# Shaping a minibinder for a winged helix-turn-helix regulator

The target is a winged helix-turn-helix transcriptional regulator from Acidithiobacillus thiooxidans, possibly just one domain of it. Its site is mostly helical, with a loop and a little strand alongside, and mixes aromatic, aliphatic and charged side chains.

Target sequence: MRFQTASVLKNIRDVEQHRVFWALIERMRLDNDFNLVIQAEIAVELDMQVQKVSRAIKELVEQGIIVKGAKHGRCCSYKLNPNMVRLMN

The binder has 92 residues in three helices and starts as: SEAEEMQEEIERAMRKFHRQLTKLAKALEEAEEEEDDDEEEEEELEKALQEAADAALVLANKFEDYIEKNPDSSSTYLVIVAYLRNFVRSLQ

The predicted pose of the binder on its target:
């Protein structure tokens, strides 16, 4: 499969979103309950700027992939959107 | 037990996929920094994309195998499978 330059540039942001998504999955233990997310920890783990982590999470919420929960101090909780399977079909 | 073995397979496949995403991120950053069409860099990017897609498919298959043998797990793991298959589709 061959990719063009325009597709490559679009995919940079998508890959950052995917990396953040998998960091969230690793934290959720797959029981799909709200989990407090410390974005700075993800930023350190992925060697990403915290602003990019924050943007990726915002986009995942906007796309309906994850659901934003209650705020605890400066951190919010998140979980997988249980309806995402229906939206993706 | 079989369930423990399947979970270990999922964990290994997940670590592999995460490594391929990291490699892909680096390849994309390097491609963005290039001013001209570098055939070697383009080939490395295509390889990284294919490797990430392959790892995503392996991981999706492992989750599907787990779902088949453990039907009570289906809602969360189905979301993950859908995400992985969509990831692969977006690369094609």
């Amino acid at each position: 499969m061959r990719f063009q330059t325009a597709s490559v540039l679009k995919n940079i942001r998508d890959v950052e979103q995917h990396r953040v998504f998998w960091a969230l999955i690793e934290r959720m233990r797959l029981d799909n309950d709200f989990n407090l997310v410390i974005q700075a920890e993800i930023a350190v783990e992925l060697d990403m700027q915290v602003q990019k982590v924050s943007r990726a999470i915002k986009e995942l919420v906007e796309q309906g992939i994850i659901v934003k929960g209650a705020k605890h101090g400066r951190c919010c909780s998140y979980k997988l959107n249980p309806n995402m399977v229906r939206l993706m079909n | 037990s079989e369930a423990e073995e399947m979970q270990e397979e999922i964990e290994r496949a997940m670590r592999k996929f995460h490594r391929q995403l990291t490699k892909l991120a680096k390849a994309l950053e390097e491609a963005e920094e290039e001013e001209d069409d570098d055939e070697e860099e383009e080939e490395e990017l295509e390889k990284a994309l294919q490797e990430a897609a392959d790892a995503a498919l392996v991981l999706a298959n492992k989750f599907e195998d787990y779902i088949e043998k453990n039907p009570d797990s289906s809602s969360t793991y189905l979301v993950i499978v859908a995400y992985l298959r969509n990831f692969v589709r977006s690369l094609q």

All structures and binding effects here are computed, and none has been measured.

In the starting model, binder M14, F17, L59, I80, Y83 and L84 surround the target's W22. Each step mutates the working design, the best one so far, and is compared with it. Mutations and helix numbers always refer to the binder.

## The target's N-terminal stretch and the binder's first loop

Step 1 pairs E46T in helix 2 with I80A in helix 3, and predicted binding is about unchanged. Glutamate rests against target F3, while threonine only grazes F3 and M1. Alanine gives up isoleucine's contacts with target W22, I25 and L30. New contacts elsewhere, including binder F63 against target W22, may compensate. Neither mutation is kept.

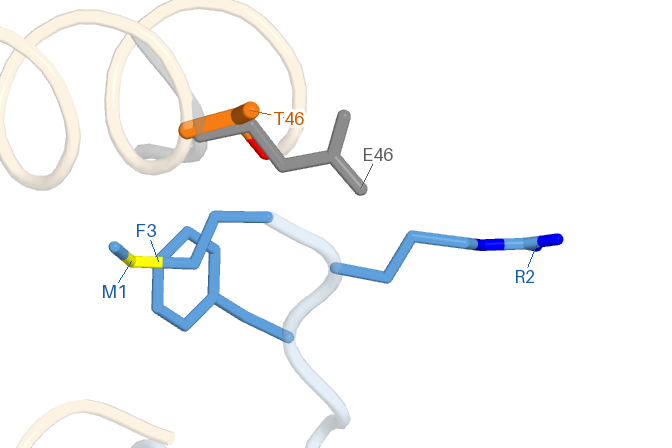
E46T beside target M1, R2 and F3, with the old side chain gray, the new one orange and target residues blue. Here and below, any dashes link polar atoms that lie close in one sampled model; the text counts only contacts that most of the models share.

Step 2 combines E32S in helix 1 with L91D in helix 3 and scores level with the working design. Serine loses glutamate's contact with target L9 and I12, and aspartate loses leucine's faint touch on target M1, F3 and N11. Elsewhere, hydrogen bonds form to target R19 and N32 as a salt bridge to R2 disappears, perhaps an even trade. Both mutations are dropped.

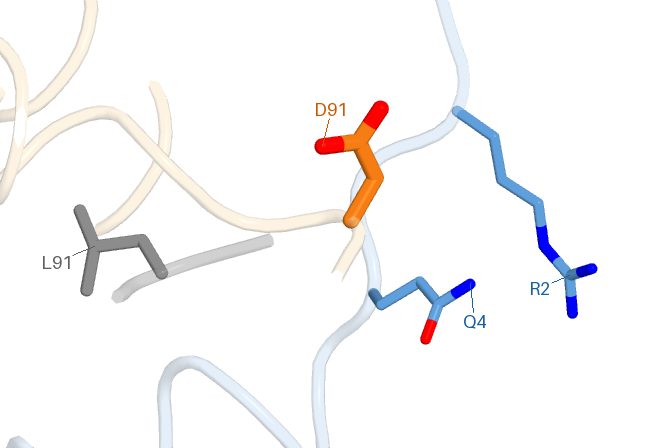
L91D near target R2 and Q4, with the old binder overlaid on the new pose.

Step 3, E34A in the loop after helix 1, is computed to be favorable. Neither residue holds a contact with the target. Farther away, binder S74 gains a hydrogen bond to the backbone of target L30, and binder E42 loses its salt bridge to target R2. These shifts do not clearly explain the gain. E34A joins the working design.

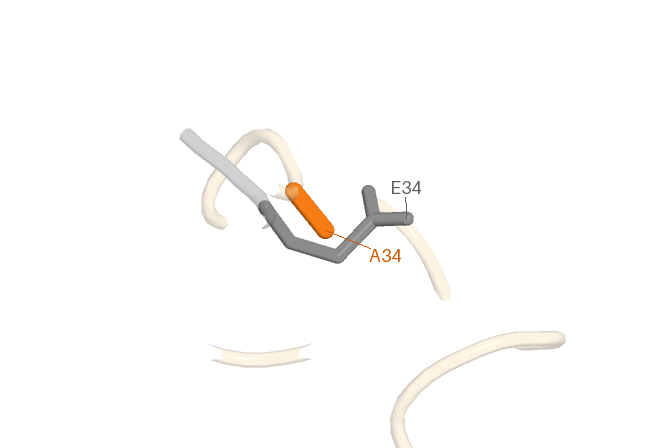
E34A, with no target residue near enough to draw.

## The hydrophobic flanks

Step 4 makes T76S in helix 3, with little effect on predicted binding. Threonine touches target L30 and L80, whereas serine, a methyl group smaller, reaches only L30. That methyl seems to contribute little, and the working design keeps threonine.

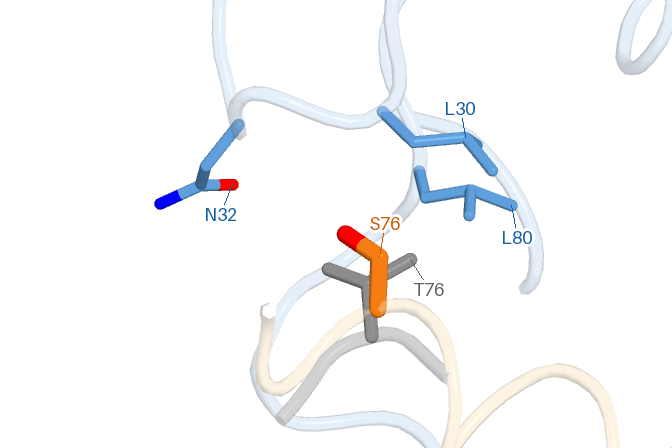
T76S with target L30, N32 and L80.

In step 5, L45V in helix 2 is computed to be neutral. Although leucine meets target V8 in the starting model, it has no lasting contact in the working design. Valine has none either, so there is probably little to lose. Leucine stays.

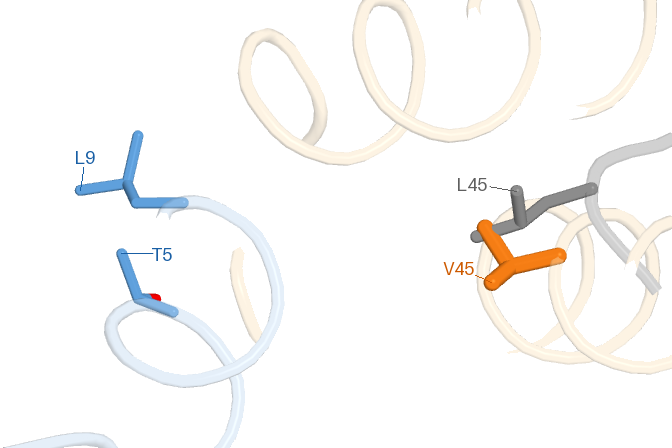
L45V near target T5 and L9.

Step 6 puts L28W in helix 1 and scores about the same. Leucine lies against target V8, I12 and V15, while the broad indole ring spreads across L9 through I12 and retains V15. Covering more of this stretch brings no evident benefit, and tryptophan is not adopted.

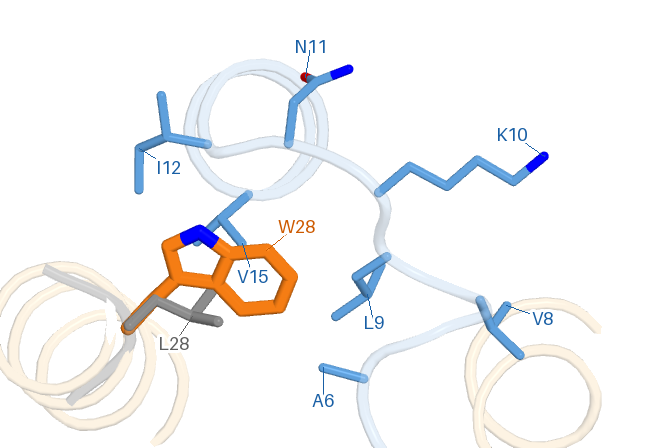
L28W among target A6, V8, L9, K10, N11, I12 and V15.

With V79L in helix 3, step 7 leaves predicted binding much as it was. The longer leucine keeps target M84 and V85 and adds L80 and P82. However, binder T76 and I80 both lose target L80, and binder I80 also loses target L30, suggesting that packing is merely redistributed. Valine remains.

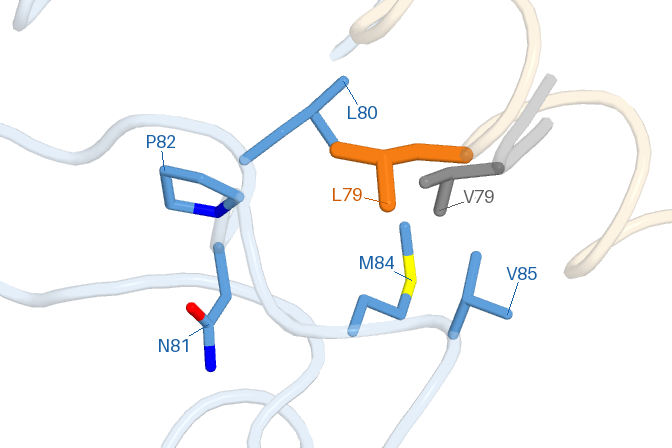
V79L beside target L80, N81, P82, M84 and V85.

Step 8, L49T in helix 2, scores on a par with the working design. The smaller, more polar threonine loses leucine's contact with target F3. As in step 1, that ring appears to offer little anchorage. The mutation is set aside.

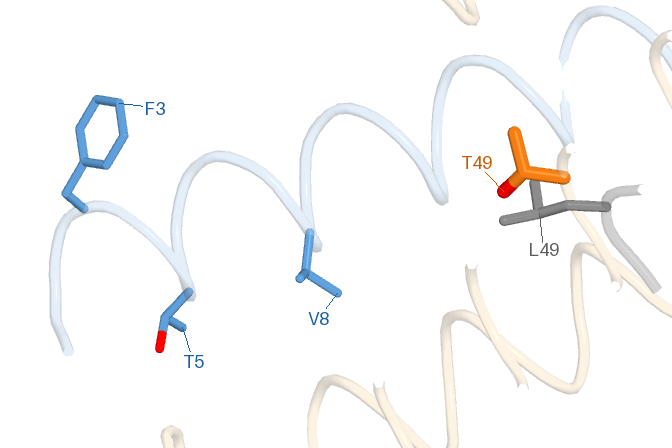
L49T with target F3, T5 and V8.

## Around the target's W22

Step 9 introduces L59Y in helix 2, and predicted binding is weaker. Both side chains touch target W22. With tyrosine, though, binder S74 loses its hydrogen bond to target L30, and binder I80 loses target L30 and L80, despite new contacts elsewhere with target L60 and M88. The bulkier ring may disturb how helix 3 sits. Leucine is retained.

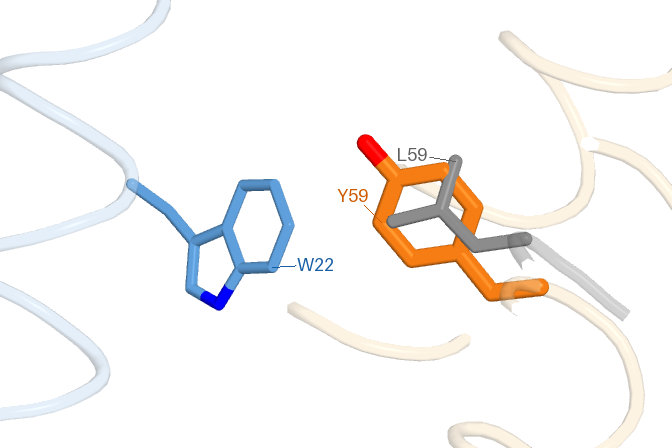
L59Y next to target W22.

Step 10 makes M14L and H18R, both in helix 1, and the pair is computed to be neutral. Leucine keeps methionine's contacts with target W22 and E26 but misses I25. Histidine touches target A23 and L46 and hydrogen bonds to E26, whereas arginine forms salt bridges with E26 and E45. The cost of drawing charges away from water, or the lost packing, may cancel their benefit. Neither mutation carries forward.

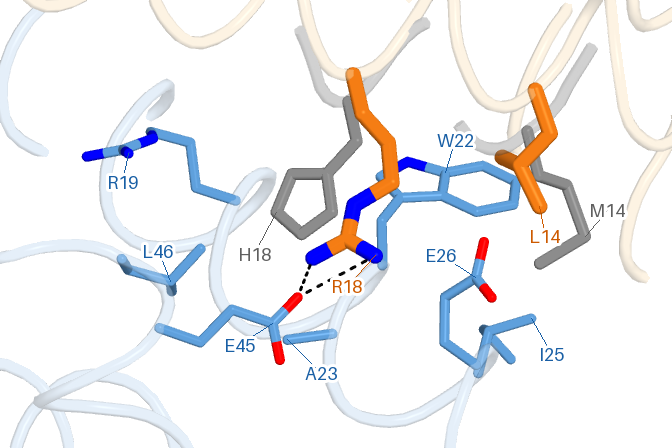
H18R and M14L with target R19, W22, A23, I25, E26, E45 and L46.

Step 11 brings A25S in helix 1 and I80L in helix 3, and this design is predicted to bind more tightly. Serine, like alanine, only brushes target V15 and R19. Leucine keeps isoleucine's contacts with target W22, L30 and L80 and adds F21 and I25, while binder F63 comes against target W22. Branching farther from the backbone may suit this hydrophobic patch, but neither mutation is tested alone. Both enter the working design.

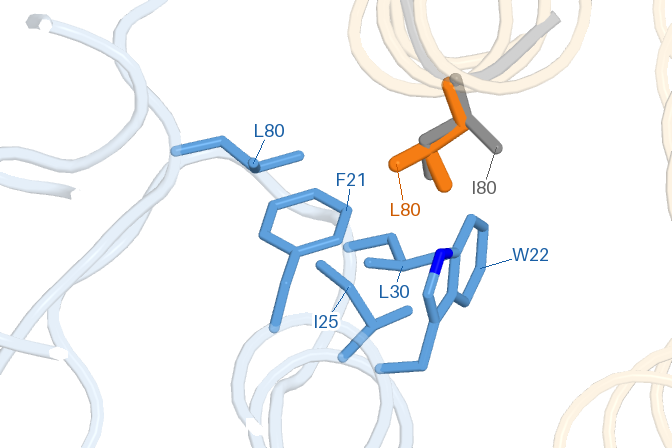
I80L amid target F21, W22, I25, L30 and L80.

## The edge of helix 2 and the face of helix 1

Step 12 tries S25G in helix 1 with E46H in helix 2, and predicted binding holds steady. Glycine still skims target V15 but no longer R19, and position 46 has no stable contact before or after. A close approach between binder E29 and target E16, which arose in step 11, disappears. Glycine's poor helix propensity might offset that relief from like charges. The working design is unchanged.

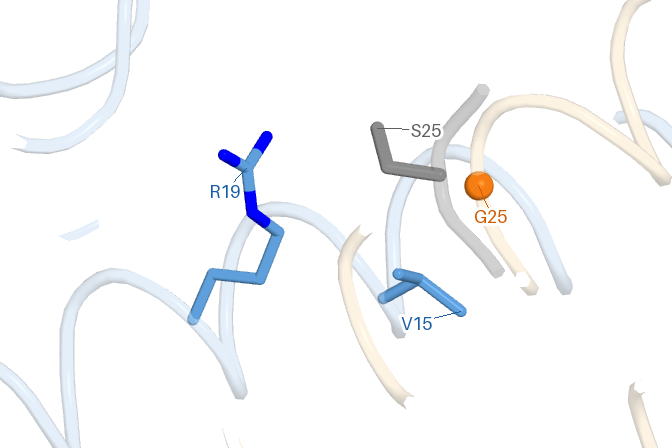
S25G near target V15 and R19.

Step 13, Q50H in helix 2, scores about even. Neither glutamine nor histidine engages the target consistently, which probably explains why this polar swap matters so little. Glutamine stays.

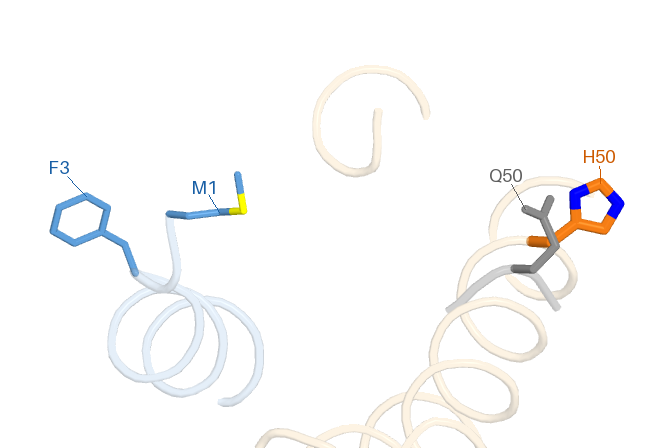
Q50H with target M1 and F3.

In step 14, H18I in helix 1 scores above the working design. Histidine's hydrogen bond to target E26 and its contacts with A23 and L46 give way to isoleucine leaning on W22. Nonpolar cover for the tryptophan seems more useful here than polar pairing, consistent with the neutral result for the arginine-containing pair in step 10. H18I is kept.

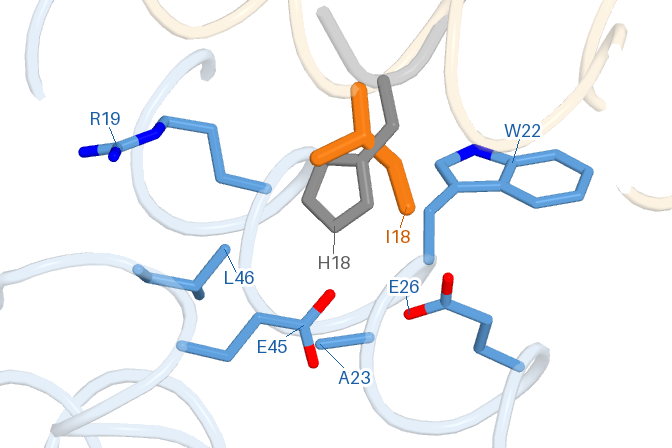
H18I among target R19, W22, A23, E26, E45 and L46.

## The charged rim and the binder's second loop

Step 15 places T22D in helix 1 and is computed to make little difference. Threonine already lies against target R19 and hydrogen bonds to it. Aspartate makes a salt bridge instead, while binder E32 loses touch with target L9. One polar link apparently substitutes for the other, and threonine remains.

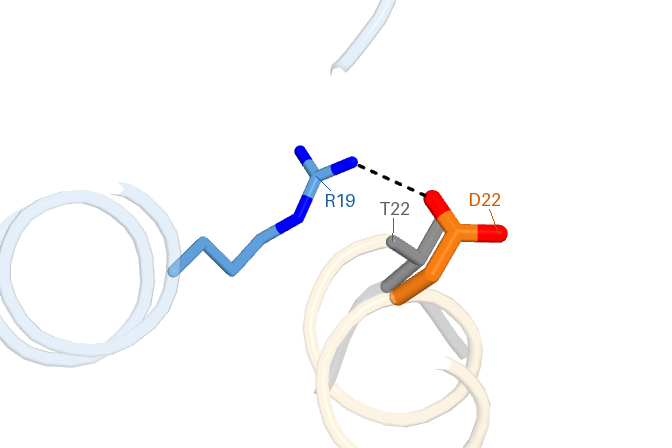
T22D beside target R19.

Step 16 makes S74Q in the loop before helix 3, with predicted binding about the same. In this working design, serine only grazes target L30, D31 and N32. Glutamine holds no contact at all, but there seems to be little to give up. It is not adopted.

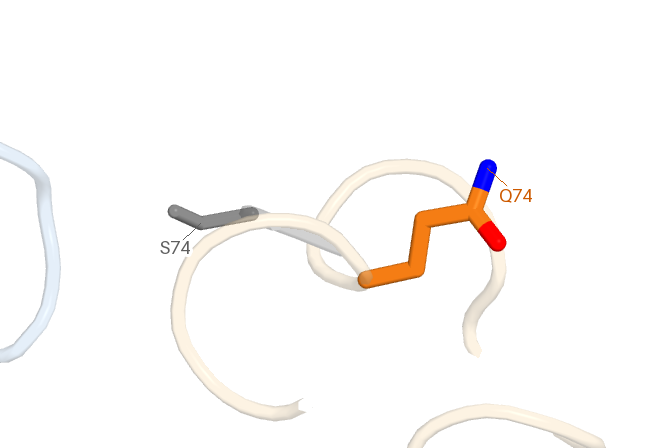
S74Q, with the old binder overlaid on the new pose and no target residue near enough to draw.

Step 17 combines E29K in helix 1 with S73A in the second loop, and predicted binding is stronger. Glutamate puts a negative charge close to target E16, whereas lysine forms a salt bridge with it. Position 73 has no persistent contact as either residue. Turning repulsion into attraction is the likelier explanation, although the pair is not separated. Both mutations are kept.

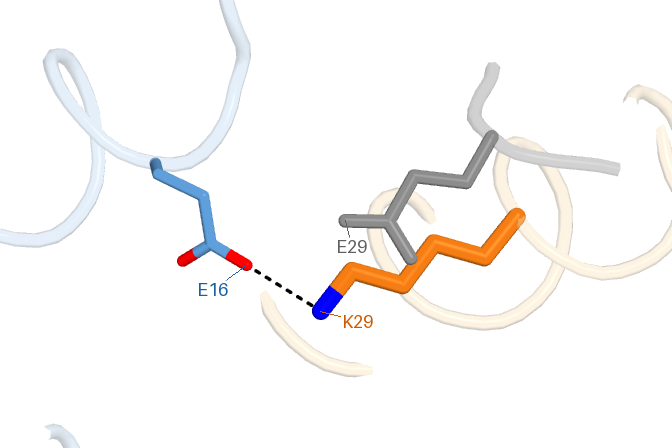
E29K facing target E16.

## The whole interface

The best design overall carries H18I, A25S, E29K, E34A, S73A and I80L. It scores far above the start, and its interface is predicted with confidence.

Final sequence: SEAEEMQEEIERAMRKFIRQLTKLSKALKEAEEAEDDDEEEEEELEKALQEAADAALVLANKFEDYIEKNPDASSTYLVLVAYLRNFVRSLQ

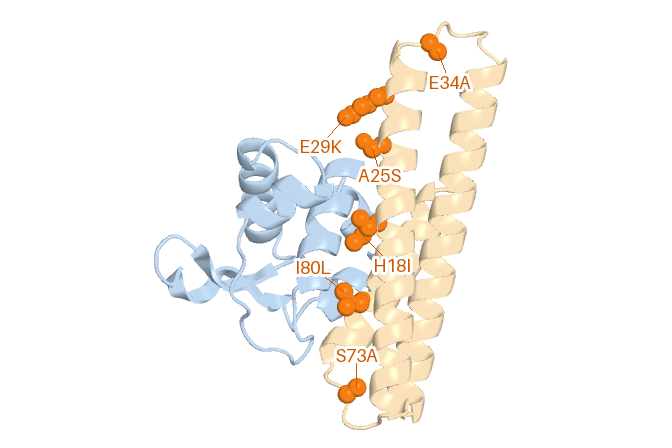
The final complex, with the target pale blue, the binder pale orange and side chains that differ from the start as orange spheres.

The predictions favor a binder that encloses target W22 in nonpolar side chains, here M14, F17, I18, L59, F63, L80 and L84, together with the ring of Y83. Isoleucine is preferred to histidine at binder position 18. Leucine at binder position 80 reaches across target F21, I25 and L30, though its benefit is seen only alongside A25S. Binder Y83 also hydrogen bonds to target H18, which binder L21 and F87 flank, but no step tests those three positions.

At the rim, the models favor a positive side chain at binder position 29 facing target E16, which also accepts a hydrogen bond from binder S25 in the final complex. Opposite target R19, threonine and aspartate serve about equally at binder position 22. Alanine is favored at binder position 34 for reasons the contacts leave open.

The predictions argue against tyrosine at binder position 59 and, less directly, against an acidic residue beside target E16. They show little reward for extra bulk at binder positions 28 and 79, or for holding on to target F3. What they favor is a close nonpolar fit around target W22, with complementary charge at its border.